Engineer: The target is the tRNA threonylcarbamoyladenosine biosynthesis protein TsaE from Bacteroidota: MNITVNNLQELDTAARQILSNFPNDRIFLLYGDMGAGKTTLVNSFCRVLEVPDSTSSPTFSIVNEYSSPHGPIYHFDFYRLKHEEEALDMGYEDYFYTDAYCFVEWPEKISNLLPEKSRRITLTVVSPSSRTILVK

The starting minibinder is: LEEIIKKYGKQERNMIEWYNEVLKKYKKSSGGLKELYGRLMVKLAKKMPQNKKNFIEALKKAMQ

In silico complex, binder last:
């Protein structure tokens, strides 16, 4: 699945398309360079999943929890991890085995600890206002 | 195997599937990576001791 988006409205549409095309997936792994729009895409997923306004990347913790009519939603950011073992120390597995949505930024920081039952999303900058979203 | 899947809820199935994935990687690995997988296996097993016992029993029946 390959989607080009040129604004925030199209990003929300793309998020809806991704969730509808992968209705049995819960763990979404977000790949892309810093500034590619990973956190913005998580905000779009949260809007589609009816989370109240105002979501942000976890700044002081590795994971944030949001409430939705579909149950809890977890937003991970592993950017600051130095070692994979730190994910085990904080108990990341408590979230991944559940049926809750998990949106994971910087999943390459824990590449050996990722379950096979996960969906890969790669954001690539095309221009200042445009991104490509590759879903595998 | 399908009877085992039907007996357990979706969370239990996810945990069992994930545990089996990690077990395969554990068997093929060595050194620090083997320790990493071993730690994850212990954590997954501790989450649902009752379901682990029931899973093992159901698997034994399915293998007969």
């Amino acid at each position: 699945m390959n989607i080009t988006v040129n604004n925030l409205q199209e990003l929300d549409t793309a998020a809806r398309q991704i969730l509808s095309n992968f209705p049995n997936d819960r763990i979404f792994l977000l790949y892309g360079d810093m500034g590619a729009g990973k956190t913005t895409l998580v905000n779009s997923f949260c809007r589609v999943l009816e989370v109240p306004d105002s979501t942000s990347s976890p700044t002081f913790s590795i994971v944030n929890e949001y409430s939705s009519p579909h149950g809890p939603i977890y937003h991970f950011d592993f950017y600051r991890l130095k070692h994979e073992e730190e994910a085990l120390d904080m108990g990341y597995e408590d979230y991944f085995y559940t049926d809750a949505y998990c949106f994971v930024e910087w999943p390459e920081k824990i590449s050996n600890l990722l379950p096979e039952k996960s969906r890969r999303i790669t954001l690539t900058v095309v221009s200042p206002s445009s991104r490509t979203i590759l879903v595998k | 195997l399908e009877e085992i899947i039907k007996k357990y809820g979706k969370q239990e199935r996810n945990m069992i599937e994930w545990y089996n994935e990690v077990l395969k990687k554990y068997k093929k690995s060595s050194g620090g990576l083997k320790e990493l997988y071993g730690r994850l296996m212990v954590k997954l097993a501790k989450k649902m001791p009752q379901n682990k016992k029931n899973f093992i029993e159901a698997l034994k029946k399915a293998m007969q």

Analyst: Every structure and outcome here is a computed prediction, with no binding measurements behind it.

Engineer: What happens in the first step, with Y37Q in the binder's second helix?

Analyst: It is heavily disfavored by the calculation, so the starting design remains the parent sequence. Y37 rests against target N112, and with glutamine the binder cannot be placed reliably. The aromatic ring may supply packing that a flexible amide cannot.

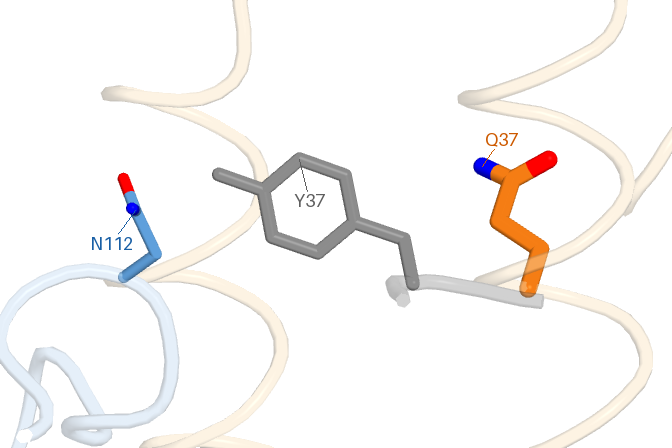
Y37Q is overlaid on the earlier pose beside target N112, with the old side chain gray, the new one orange and the target blue. Throughout, dashed lines are the polar contacts of just the one model drawn; the text goes by what most predictions agree on, which may be fewer bonds.

Engineer: And F55M, further along that helix?

Analyst: It scores above the parent sequence and is carried forward. Neither side chain makes lasting contact with the target, so the contacts do not explain the gain. An effect on the binder's own packing is possible.

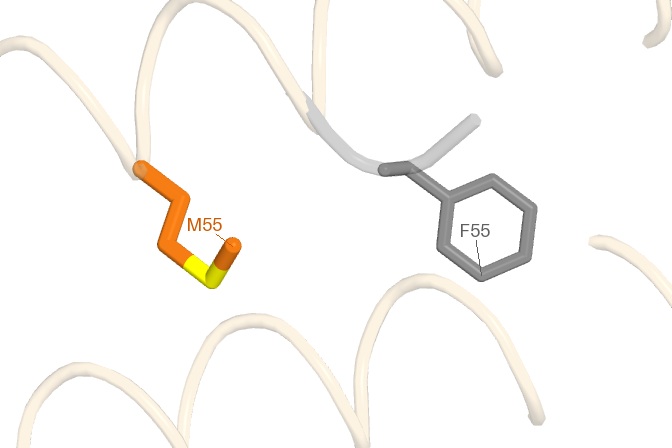
F55M is shown with the old binder overlaid on the new pose and no target residue near enough to draw.

Engineer: What does E21D do in the first helix?

Analyst: Predicted binding is about the same, and E21 stays. The shorter aspartate still touches target E116, losing the hydrogen bond to its backbone but also the close approach of like charges. Binder K25 gains a salt bridge to E116, so these effects may cancel.

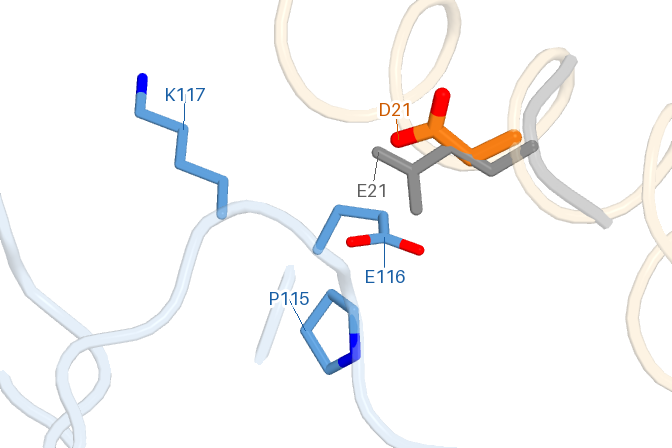
E21D is shown with target P115, E116 and K117.

Engineer: How does W18T fare, in the same helix?

Analyst: It scores far below the parent sequence and is dropped. W18 lies against target Y92, E93, F96 and P115, whereas threonine reaches only target Y97. Binder K10 also loses its salt bridge to target D99. A small polar residue probably cannot cover this largely hydrophobic patch.

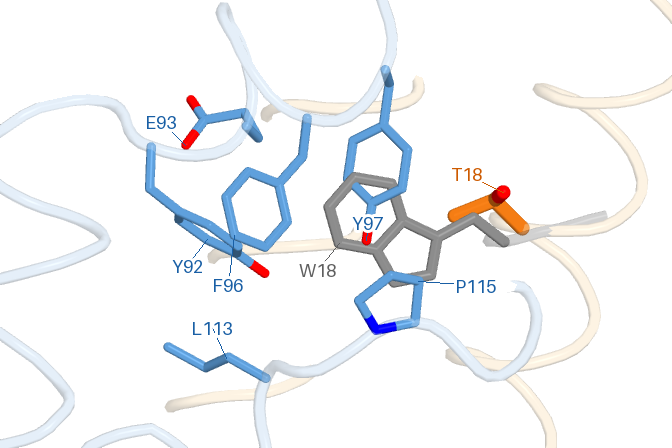
W18T is shown among target Y92, E93, F96, Y97 and P115.

Engineer: What about K47M in the second helix?

Analyst: Predicted binding is weaker, so K47 remains. The lysine leans on target Y97 and forms a salt bridge with D94. Methionine touches both, plus target E93, but is uncharged, suggesting that the added packing cannot replace the ion pair.

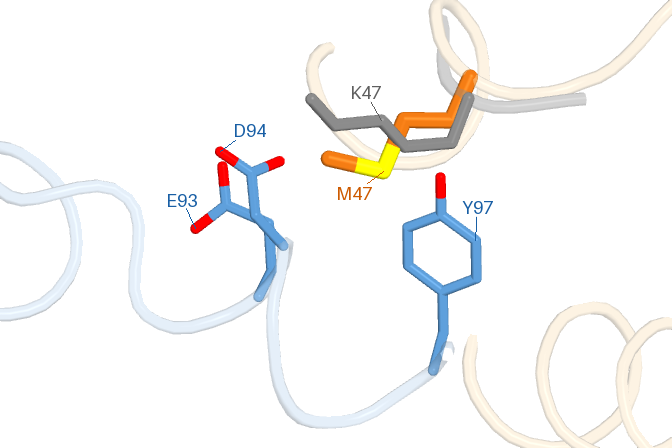
K47M is shown beside target E93, D94 and Y97.

Engineer: What comes of W18V?

Analyst: The variant is expected to be a much weaker binder and is set aside. Valine trades the tryptophan's contacts for target Y97, while the salt bridge from binder K10 to target D99 and the hydrogen bond from binder N14 to target K117 disappear. Being hydrophobic is apparently not enough here.

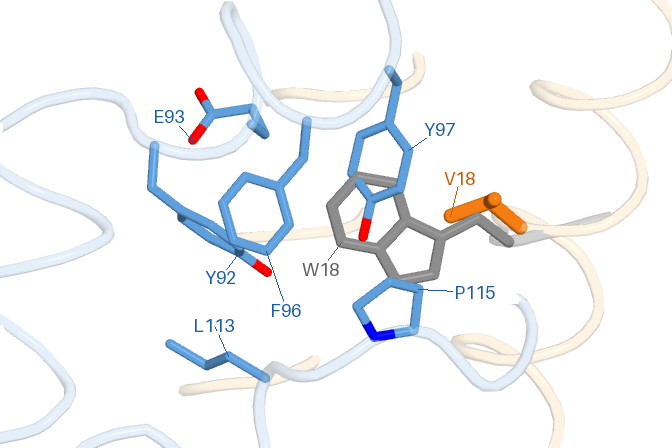
W18V is shown with target Y92, E93, F96, Y97 and P115.

Engineer: And K25T, in the first helix?

Analyst: The calculation strongly disfavors it, and the lysine stays. K25 only grazes target N112 and L114, yet threonine leaves the binder without a dependable placement. Such light contacts do not explain that. Threonine's branching near the backbone suits helices poorly, which might contribute.

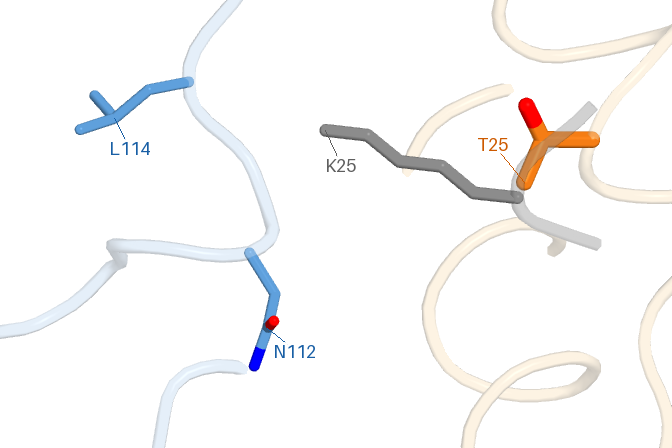
K25T is overlaid on the earlier pose near target N112 and L114.

Engineer: How does L36R in the second helix compare?

Analyst: It scores about level with the parent sequence and is not adopted. L36 sits against target E84, E85, L88 and L113. Arginine gives up L113 but adds a salt bridge to E84, while binder L40 loses contact with target Y92. Charge pairing at this acidic spot may offset the lost packing.

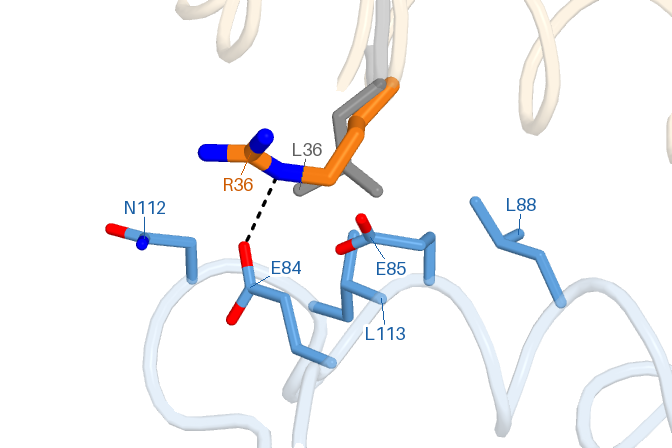
L36R is shown with target E84, E85, L88 and L113.

Engineer: What about R39D, a turn further on?

Analyst: Predicted binding is weaker, so R39 is retained. Arginine lies along target L88 and pairs with the charge of D89. Aspartate merely brushes L88 and loses the salt bridge, so it is probably both too short and unsuitably charged.

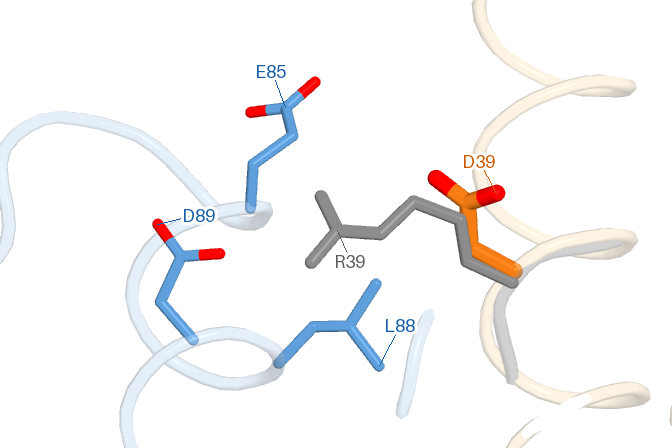
R39D is shown near target E85, L88 and D89.

Engineer: What is the result of E21R?

Analyst: It scores far below the parent sequence, which keeps E21. Arginine still touches target E116 and replaces a like-charge pairing with a salt bridge, but loses the backbone hydrogen bond. Aspartate loses that bond too at no clear cost, so the contacts do not account for this drop.

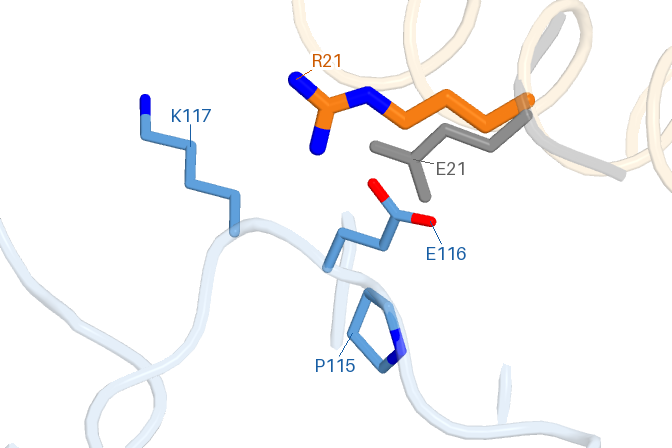
E21R is shown beside target P115, E116 and K117.

Engineer: And K43M in the second helix?

Analyst: It is strongly disfavored by the calculation and is discarded. K43 touches target L88 and E93, donating a hydrogen bond to the L88 backbone and forming a salt bridge with E93. Methionine's side chain can make neither polar link, and no trustworthy arrangement of the complex emerges. The lysine's charged tip may act as an anchor.

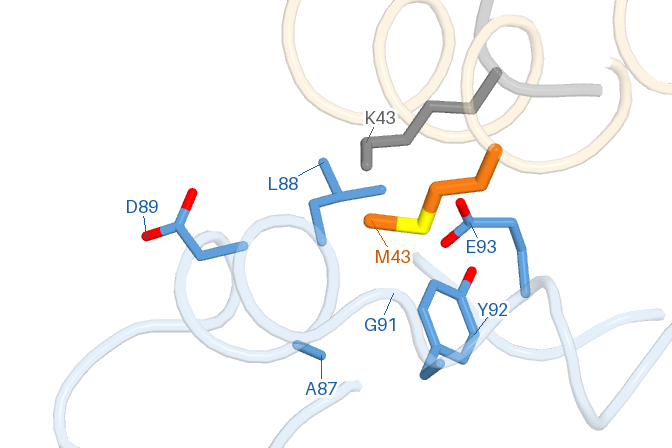
K43M is overlaid on the earlier pose near target L88, D89, Y92 and E93.

Engineer: Where does W18A land?

Analyst: Far below the parent sequence, so it is not kept. Alanine touches only target Y97, and the hydrogen bonds from binder N14 to target K117 and from binder E21 to the target E116 backbone are lost. Removing the large ring seems to disturb its neighbors too.

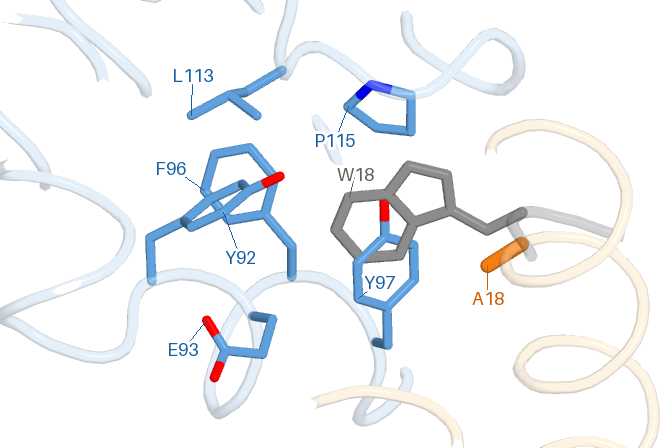
W18A is shown among target Y92, E93, F96, Y97 and P115.

Engineer: What does L40A do in the second helix?

Analyst: This variant is expected to be a weaker binder, and L40 stays. Leucine spans target L88 and Y92, while alanine reaches only L88. Binder L36 also loses touch with L88. Thinner hydrophobic packing is the likely cost, although contacts along the first helix shift as well.

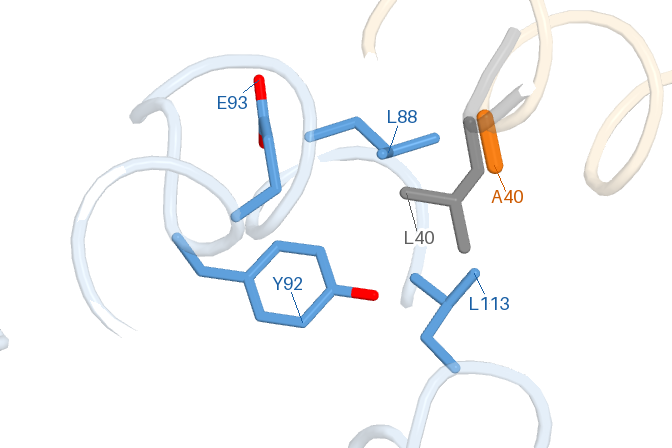
L40A is shown with target L88, Y92, E93 and L113.

Engineer: How about W18R?

Analyst: Predicted binding is much weaker, leaving the parent sequence as it is. Arginine still reaches target F96 and P115 but loses Y92 and E93. Taken with threonine, valine and alanine, this suggests that the patch needs a broad, flat ring, and that length alone is insufficient.

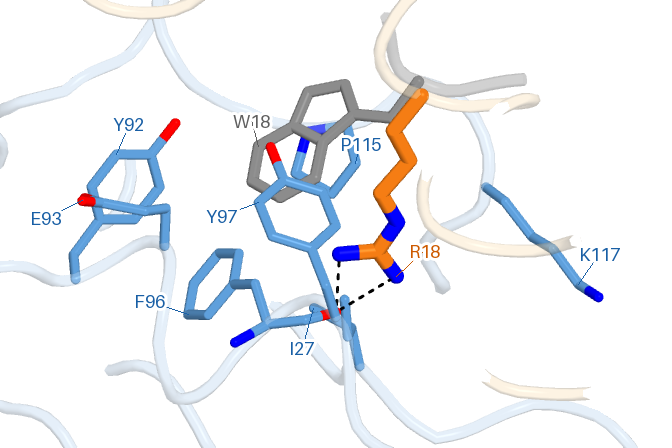
W18R is shown with target Y92, E93, F96, Y97, P115 and K117.

Engineer: And L33S in the second helix?

Analyst: The calculation shows no clear preference, so L33 remains. Leucine rests on target N112, which serine only skims. Binder N14 exchanges its hydrogen bond to target K117 for one to the target Y97 backbone, and binder Q11 gains contact with Y97. Either the leucine contributes little or those shifts compensate.

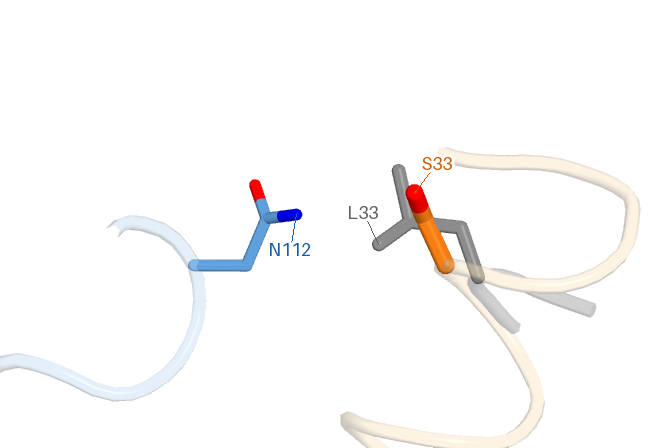
L33S is shown beside target N112.

Engineer: What happens with M15L in the first helix?

Analyst: It is favored by the calculation and joins the parent sequence. Both side chains lie against target Y97, but with leucine, binder Q11 and N14 also touch it, and N14 hydrogen bonds to its backbone. The less flexible leucine may seat the helix better. Similar contacts appear with L40A and L33S without a gain, so they are unlikely to be the whole explanation.

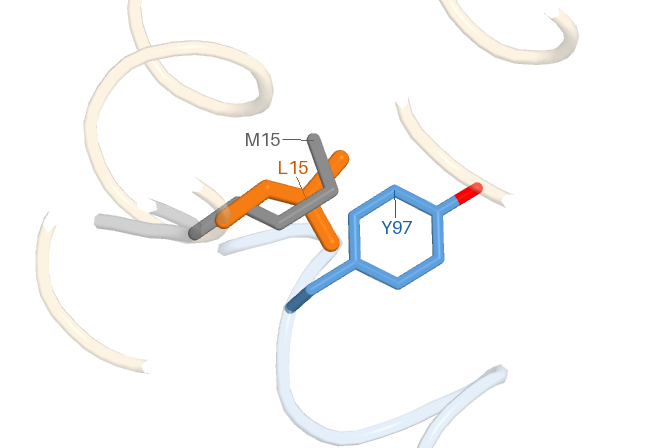
M15L is shown beside target Y97.

Engineer: Which design is best overall?

Analyst: The one carrying F55M+M15L, which scores far above the start and has a confidently predicted interface. Its sequence is: LEEIIKKYGKQERNLIEWYNEVLKKYKKSSGGLKELYGRLMVKLAKKMPQNKKNMIEALKKAMQ

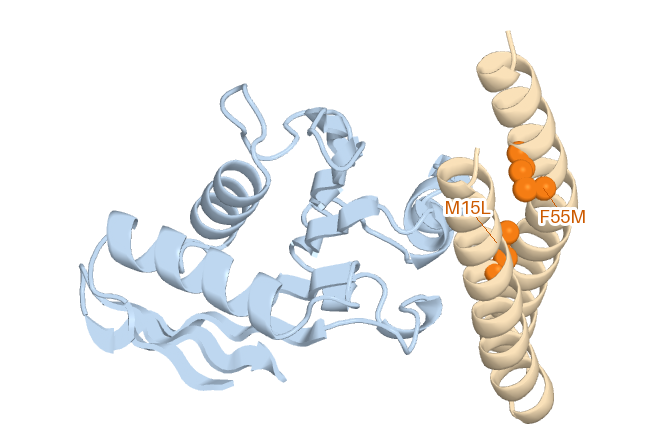
The final complex is shown with the target pale blue, the binder pale orange and the side chains changed by F55M+M15L as orange spheres.

Engineer: So what does this target want from a binder?

Analyst: The predictions favor a hydrophobic center flanked by well-placed positive charges. Binder W18 covers the target patch around Y92, F96 and P115, binder L40 spans target L88 and Y92, and leucine at binder position 15 suits target Y97. Long basic side chains at binder R39, K43 and K47 pair with target D89, E93 and D94, respectively. The predictions also favor keeping binder Y37 against target N112 and, for less evident reasons, lysine at binder position 25, methionine at 55 and an acidic residue at 21.

They tolerate serine at binder position 33 and arginine at 36. They disfavor replacing the rings at 18 and 37, trimming the leucine at 40, or removing the positive charges at 39, 43 and 47. A new salt bridge is no guarantee of stronger predicted binding: L36R makes one and scores level, while E21R makes one and scores far lower.